Side Chains at the Interface of a Minibinder and an HNH Motif Protein

The target is a protein from Tateyamaria sp. that contains an HNH endonuclease signature motif. The site spans two helices and nearby loops and strands, mixing aromatic and aliphatic side chains with charged groups and exposed backbone.

Target sequence: MVGKRAPTVERFWEKVEVTDSDSCWNWQASTNGAGYGMLWSPEYGRKILAHRFSFEVANGPLPPNSLVLHSCDNRACVNPNHLRIGTFKDNVADIGRVEARRCATT

Starting design, a minibinder of 93 residues: DEYYLSLNSEEDLEIWKKIMIANAKYMKKEYLKMSPEMRKVLEKVFLSPEEVEKRLKKNIKYLKPELREYAKKIIKEIIEELKKIKKELEKEQ

Structure prediction before any mutation:
């Protein structure tokens, strides 16, 4: 077996501060220029967004043209309970507002 | 985009399945080291076969139509593995 190629799951959980179900789970490692957590994924052979990974493991896969948005406004948070599906249009429209959230009606 | 999973093919779904199963096995391995509050979170979000199945099936609609039947197969396989892992955790408690 090739040595220290830890799976994405191990890389992810080693860098997450989990406290409880309702608090932010802060990413403890590298972020991109926008403040979103990043990690290397051996399975995909690329860097991936930590919060998107967390959401997809909890809720299922998403197509490339979707975004995962933070309800807590903390870009470093990876708690799936603080994450929701959005589009690029939703992201632009939501700066400074929250009432336009489609997920809030369910 | 290069920063997140691209789920455009059956091969991408197979990778995602492996990751889901690896996540559940990691959680099983680390379960007893966690606080009771963390265990509660794990069960609700990642280890409850019923809750996980409900969320995964709800979100199939976000996949391309041509992948949805394959995704149902993948979800069934994931849930079968989660049931085994949960049963193993119950024996260890």

Every structure and outcome here is computed by a predictive model, with no binding measured. All mutations are in the binder, and each mutant is made from and compared with the best design so far, initially the starting design.

Problem. What happens when we change leucine 56 to methionine, in the binder's third helix?

Solution. Predicted binding is about the same, so leucine stays. Leucine rests against target Asn59, while methionine only grazes target Val57, Asn59 and Gly60. Its extra reach seems to offer nothing useful.

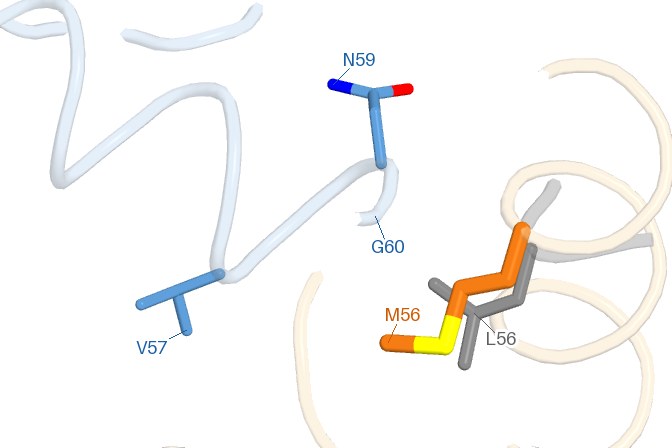
Leucine 56 to methionine, with the old side chain gray, the new one orange, and target Val57, Asn59 and Gly60 blue. These views use one predicted model apiece and draw its polar contacts as dashes; only those that persist from model to model count as bonds in the text.

Problem. What about tryptophan 16 to tyrosine together with asparagine 23 to aspartate, both in the first helix?

Solution. Predicted binding is much weaker, and the pair is dropped. Tyrosine still hydrogen-bonds to the backbone of target Glu56 and meets target Gly60 and Pro61, while aspartate keeps the hydrogen bond to target Trp13. The contacts therefore explain little. A smaller ring, or a charge beside the target's nonpolar Val9 and Val57, could be costly.

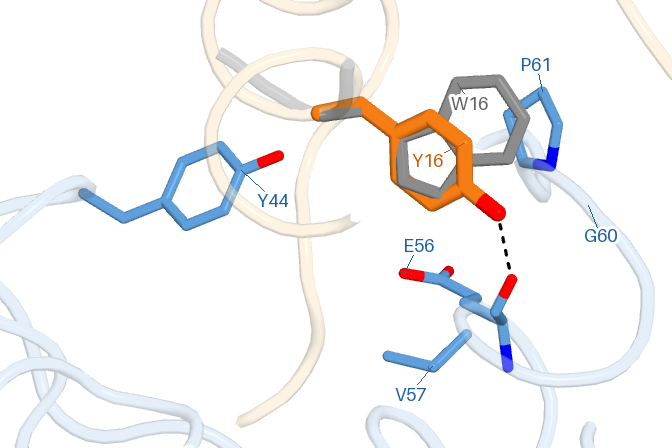
Tryptophan 16 to tyrosine, near target Glu56, Gly60 and Pro61.

Problem. How does methionine 27 to alanine, farther along that helix, affect the design?

Solution. It weakens predicted binding, so we keep methionine. The long side chain lies against target Trp13, which alanine hardly reaches. Bulk here may support the interface or the binder's own packing.

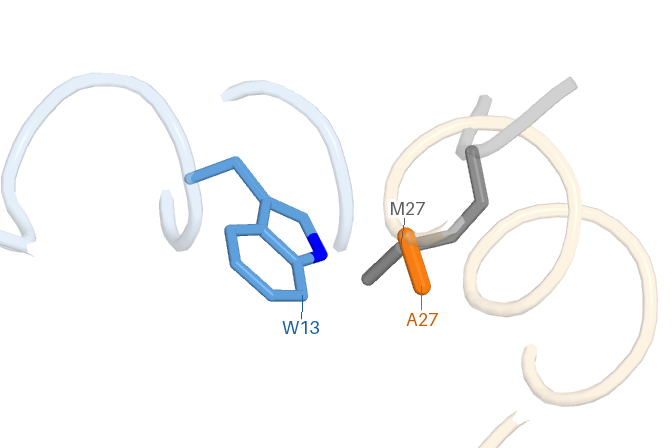
Methionine 27 to alanine, beside target Trp13.

Problem. What if we pair tyrosine 3 to methionine, in the opening loop, with phenylalanine 46 to glutamate, in the second helix?

Solution. This mutant has far weaker predicted binding and is discarded. Position 3 gives up its packing on target Met38, Lys47 and Leu49, along with a backbone hydrogen bond. Phenylalanine covers target Trp13, Val57 and Ala58, whereas glutamate finds no lasting partner. A carboxylate probably suits that nonpolar patch poorly, though the pair cannot separate the two effects.

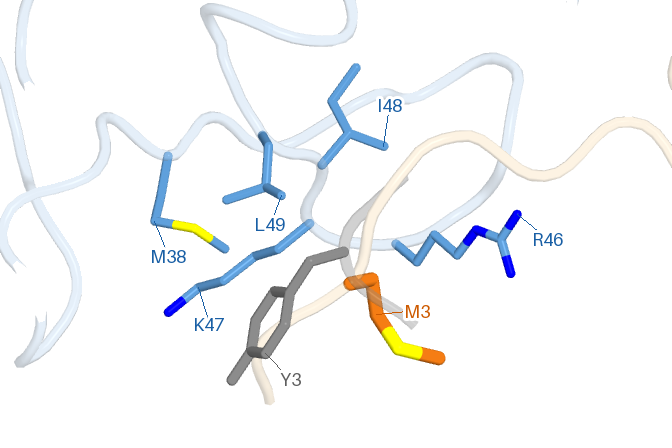
Tyrosine 3 to methionine, near target Met38, Arg46, Lys47 and Leu49.

Problem. What would you expect from arginine 55 to isoleucine, in the third helix?

Solution. Predicted binding hardly moves, and arginine is retained. Isoleucine loses the hydrogen bond to the backbone of target Ala58 but still leans on target Asn59, so that bond appears dispensable in this setting.

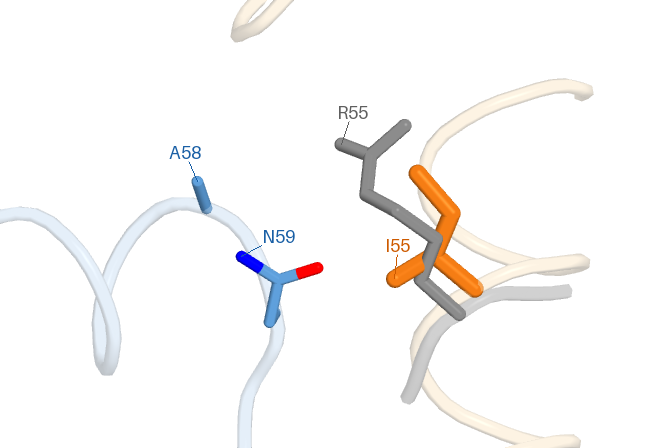
Arginine 55 to isoleucine, with target Ala58 and Asn59.

Problem. How do aspartate 1 to serine and methionine 27 to tyrosine fare together?

Solution. They leave predicted binding essentially unchanged, and neither is kept. Position 1 has no persistent target contact either way. Tyrosine loses methionine's contact with target Trp13, so the comparison with alanine suggests that size at position 27 matters more than that particular contact.

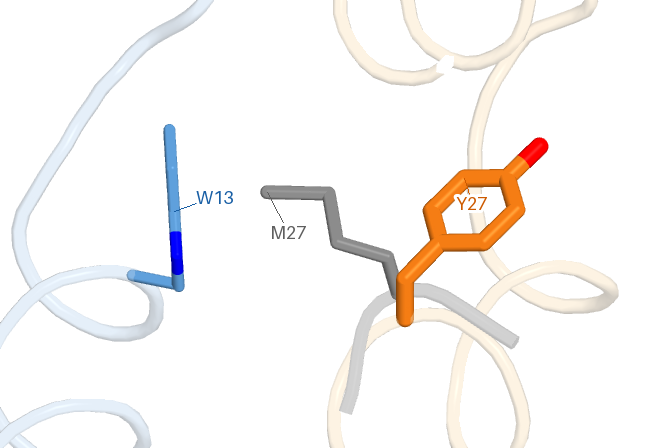
Methionine 27 to tyrosine, shown with target Trp13.

Problem. What follows from isoleucine 15 to glutamate, in the first helix?

Solution. Weaker predicted binding follows, and isoleucine stays. It sits against target Glu43 and Tyr44, which glutamate merely brushes. Lost nonpolar packing and repulsion between the two carboxylates are both plausible causes.

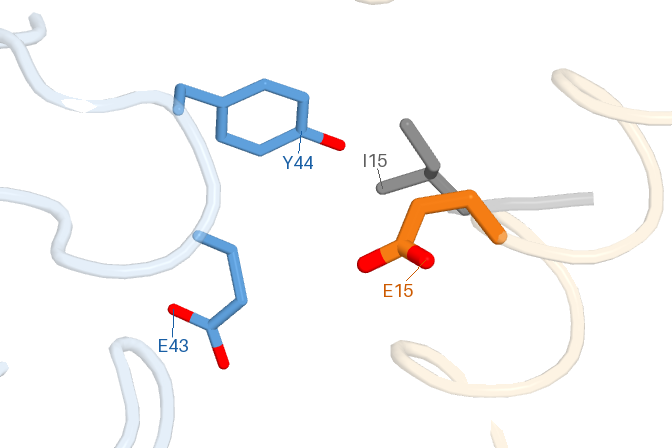
Isoleucine 15 to glutamate, beside target Glu43 and Tyr44.

Problem. What do asparagine 23 to proline and tyrosine 26 to tryptophan do in the same helix?

Solution. They make predicted binding much weaker and are set aside. The original residues cover target Val9, Glu10, Trp13 and Val57, but the mutant cannot be placed reliably on the target. Proline lacks asparagine's hydrogen-bonding amide and may distort the helix, while tryptophan may crowd the site.

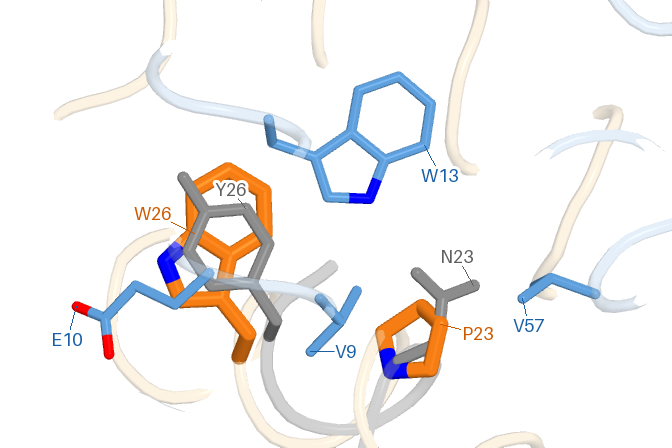
Asparagine 23 to proline and tyrosine 26 to tryptophan, with target Val9, Glu10, Trp13 and Val57.

Problem. How about tyrosine 26 to methionine combined with phenylalanine 46 to isoleucine?

Solution. Predicted binding weakens sharply, so both rings remain. Methionine preserves the contacts with target Val9, Glu10 and Trp13. Isoleucine loses target Trp13 and Ala58 and scarcely reaches target Val57. This points toward position 46, although losing the tyrosine ring could also matter.

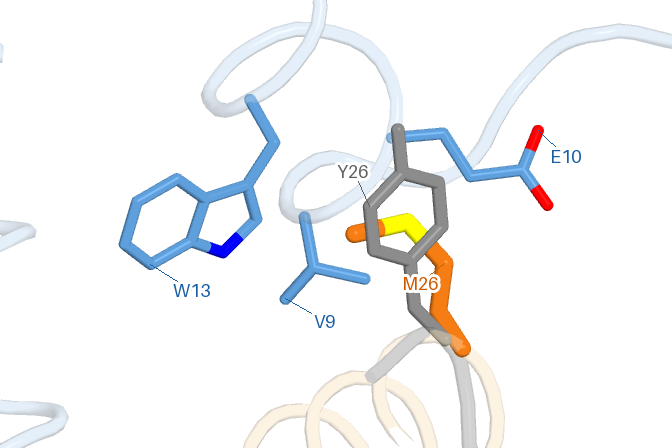
Tyrosine 26 to methionine, beside target Val9, Glu10 and Trp13.

Problem. What results from tyrosine 3 to phenylalanine plus glutamate 37 to tyrosine, the latter in the second helix?

Solution. Predicted binding is comparable, and neither mutation carries forward. Phenylalanine keeps target Leu49 and reaches target Leu67, but the backbone hydrogen bond and the contacts with target Met38 and Lys47 disappear. Position 37 meets target Asp20 either way, so removing a like charge brings no evident benefit in this pair.

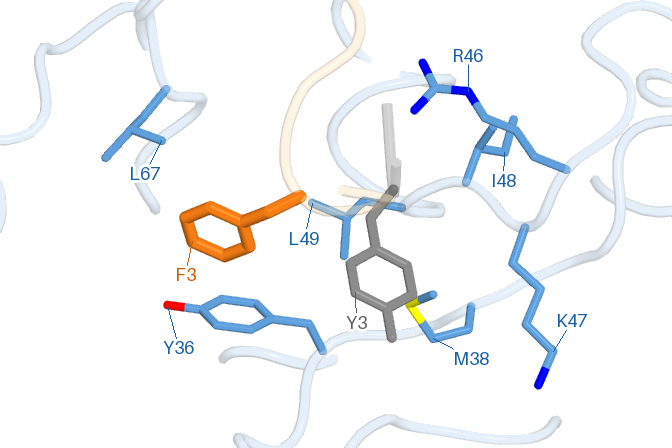
Tyrosine 3 to phenylalanine, near target Met38, Lys47, Leu49 and Leu67.

Problem. Where does tyrosine 3 to glutamate lead, alongside alanine 22 to methionine in the first helix?

Solution. We get similar predicted binding, and the best design so far stands. Glutamate abandons tyrosine's contacts and only skims target Arg46 and Arg52. Methionine reaches target Pro7, where alanine just grazed target Val9. The effects may be small, or they may cancel.

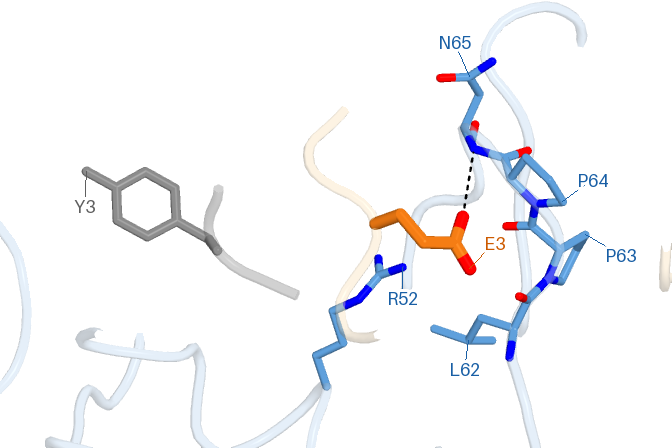
Tyrosine 3 to glutamate, with the old binder overlaid on the new pose, near target Arg52, Pro63 and Pro64.

Problem. What is the effect of asparagine 23 to glutamine with glutamate 37 to isoleucine?

Solution. The mutant is predicted to bind more weakly and is dropped. Glutamine retains the hydrogen bond to target Trp13 and the contacts with target Val9 and Val57, and also presses on the tryptophan. Isoleucine largely withdraws from target Asp20. Either that loss or a poorer fit of the longer amide might be responsible.

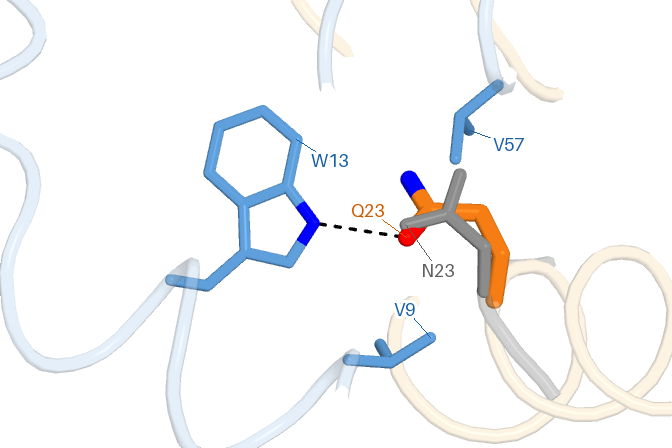
Asparagine 23 to glutamine, among target Val9, Trp13 and Val57.

Problem. What if tyrosine 3 to methionine comes with leucine 56 to valine?

Solution. Predicted binding holds level, and neither is adopted. Methionine makes no consistent target contact, while valine keeps target Asn59 and adds target Gly60. Since methionine 3 is tolerated here, glutamate 46 becomes the likelier cause of the earlier large loss.

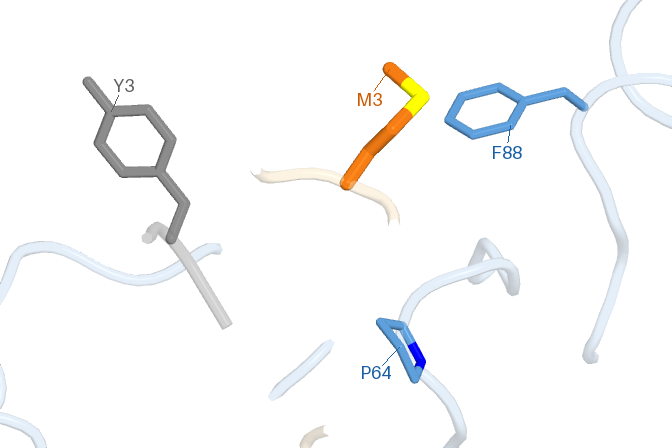
Tyrosine 3 to methionine, with the old binder overlaid on the new pose and target Pro64 and Phe88 drawn.

Problem. How does the design respond to methionine 20 to glutamine, in the first helix?

Solution. Its predicted binding is weaker, so methionine stays. Glutamine keeps the contact with target Val57 and even adds hydrogen bonds to the backbone of target Glu56 and Val57. Those bonds may not repay the cost of stripping water from an amide.

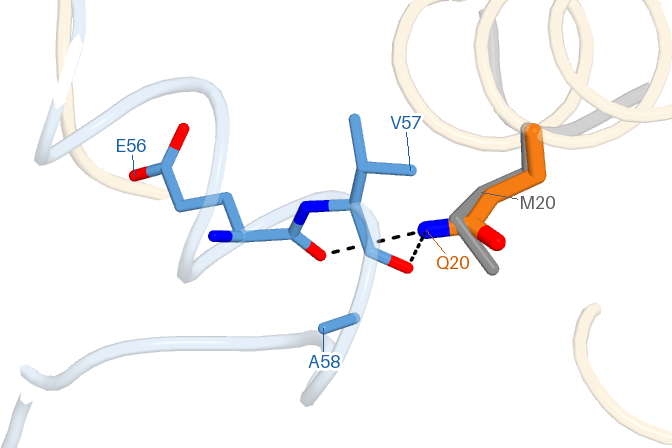
Methionine 20 to glutamine, beside target Glu56, Val57 and Ala58.

Problem. Next door, what does isoleucine 19 to phenylalanine do?

Solution. It gives weaker predicted binding and is not kept. The ring retains target Glu43, Tyr44 and Phe53 and adds target Thr8, so lost contacts are no explanation. Perhaps it fits this space less comfortably than compact isoleucine.

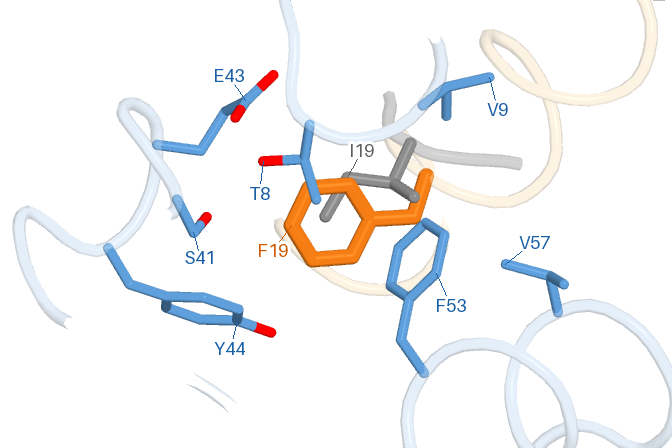
Isoleucine 19 to phenylalanine, among target Thr8, Glu43, Tyr44 and Phe53.

Problem. What do you expect of arginine 55 to leucine?

Solution. Predicted binding becomes weaker, and arginine remains. Like isoleucine, leucine keeps target Asn59 and loses the hydrogen bond to target Ala58. These contacts do not explain why the two isomers differ, though their branching might.

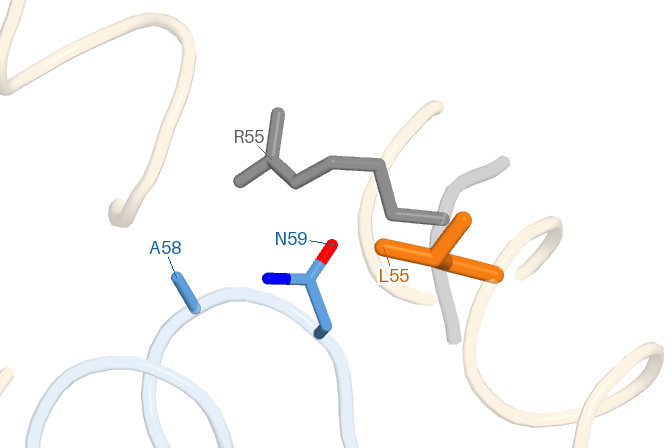
Arginine 55 to leucine, with target Ala58 and Asn59.

Problem. What happens with methionine 38 to glycine, in the second helix?

Solution. There is little change in predicted binding, so we keep methionine. Glycine gives up target Val18 and only brushes target Thr19. Binder Leu42 now meets target Val18, which may compensate.

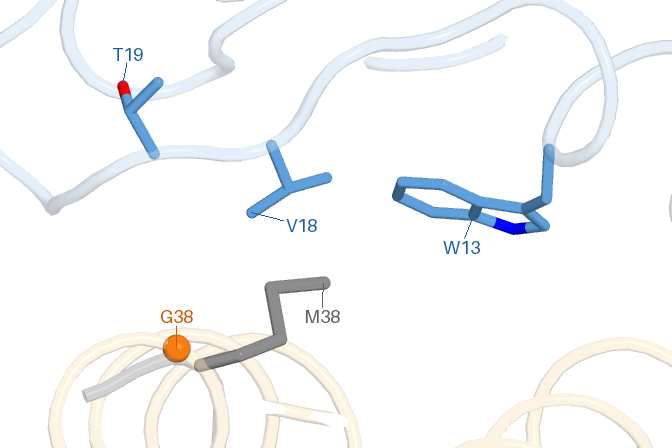
Methionine 38 to glycine, near target Trp13, Val18 and Thr19.

Problem. How does leucine 7 to phenylalanine, in the opening loop, fare?

Solution. Predicted binding is stronger, and this mutant becomes the best design so far. Leucine rests on target Pro61 alone, whereas the ring spreads across target Glu56, Gly60 and Pro61. A flat aromatic face probably suits this glycine and proline surface. Nearby, binder Leu5 gains packing on target Phe53 and a backbone hydrogen bond to target Glu56, and binder Tyr62 reaches target Pro61.

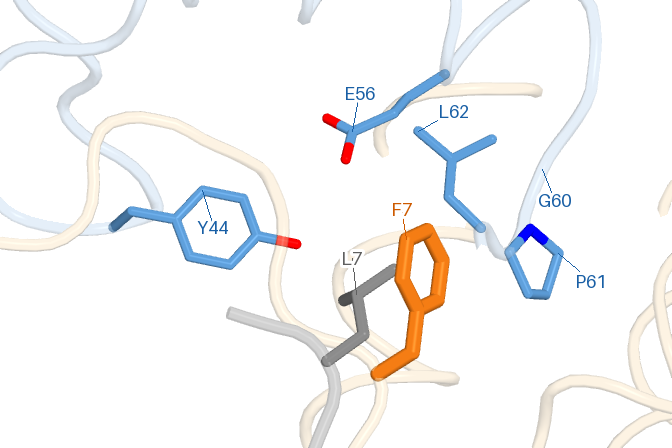
Leucine 7 to phenylalanine, beside target Glu56, Gly60 and Pro61.

Problem. With binder Phe7 in place, what do the loop mutations glutamate 2 to proline and methionine 34 to tyrosine do?

Solution. Together they strengthen predicted binding, and both are kept. Position 2 retains its backbone hydrogen bond to target Arg46, and position 34 has no stable target contact before or after, although binder Met38 gains target Trp25. Direct contacts leave the gain unexplained. Proline might stiffen its loop, or tyrosine might adjust the binder's packing, but neither can be credited alone.

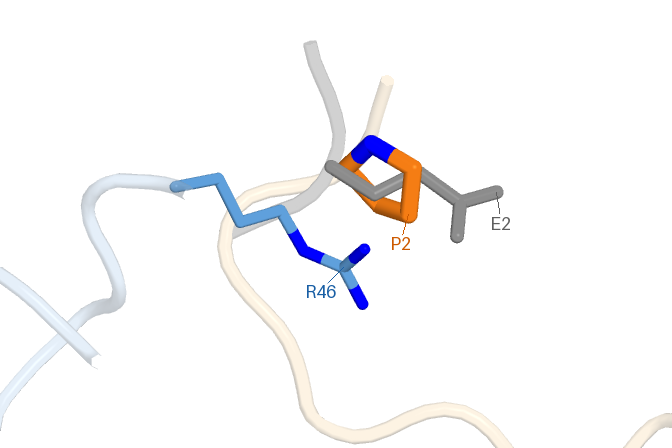
Glutamate 2 to proline, beside target Arg46.

The best design overall carries leucine 7 to phenylalanine, glutamate 2 to proline and methionine 34 to tyrosine. Its predicted binding is stronger than the starting design's, and its interface is modelled with confidence.

Final sequence: DPYYLSFNSEEDLEIWKKIMIANAKYMKKEYLKYSPEMRKVLEKVFLSPEEVEKRLKKNIKYLKPELREYAKKIIKEIIEELKKIKKELEKEQ

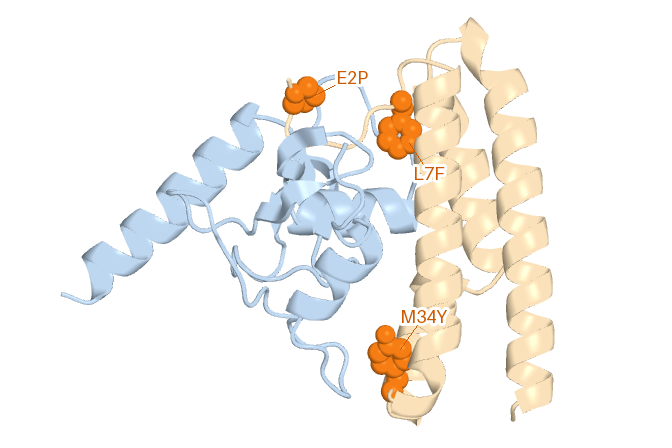
The final complex, with the target pale blue, the binder pale orange, and side chains that differ from the start as orange spheres.

What, then, does this target want? Around target Trp13 and Val57, the predictions favor binder Phe46, Tyr26 and the short neutral amide of Asn23, although that evidence comes from paired mutations. They also favor nonpolar methionine at binder position 20 and a bulky residue at 27. Near target Tyr44, they favor isoleucines at binder positions 15 and 19. Over target Gly60 and Pro61, they favor aromatic rings, with binder Phe7 joining Trp16. Binder Pro2 and Tyr34 help as a pair, while positions 3, 37, 38 and 56 tolerate some variation.

In the binder, the predictions argue against acidic residues at 15 and probably at 23 and 46, proline within the first helix, phenylalanine at 19, glutamine at 20, alanine at 27 and leucine at 55. An added contact or hydrogen bond does not by itself strengthen predicted binding, which appears to depend on how well a side chain's shape and polarity suit the surface it covers.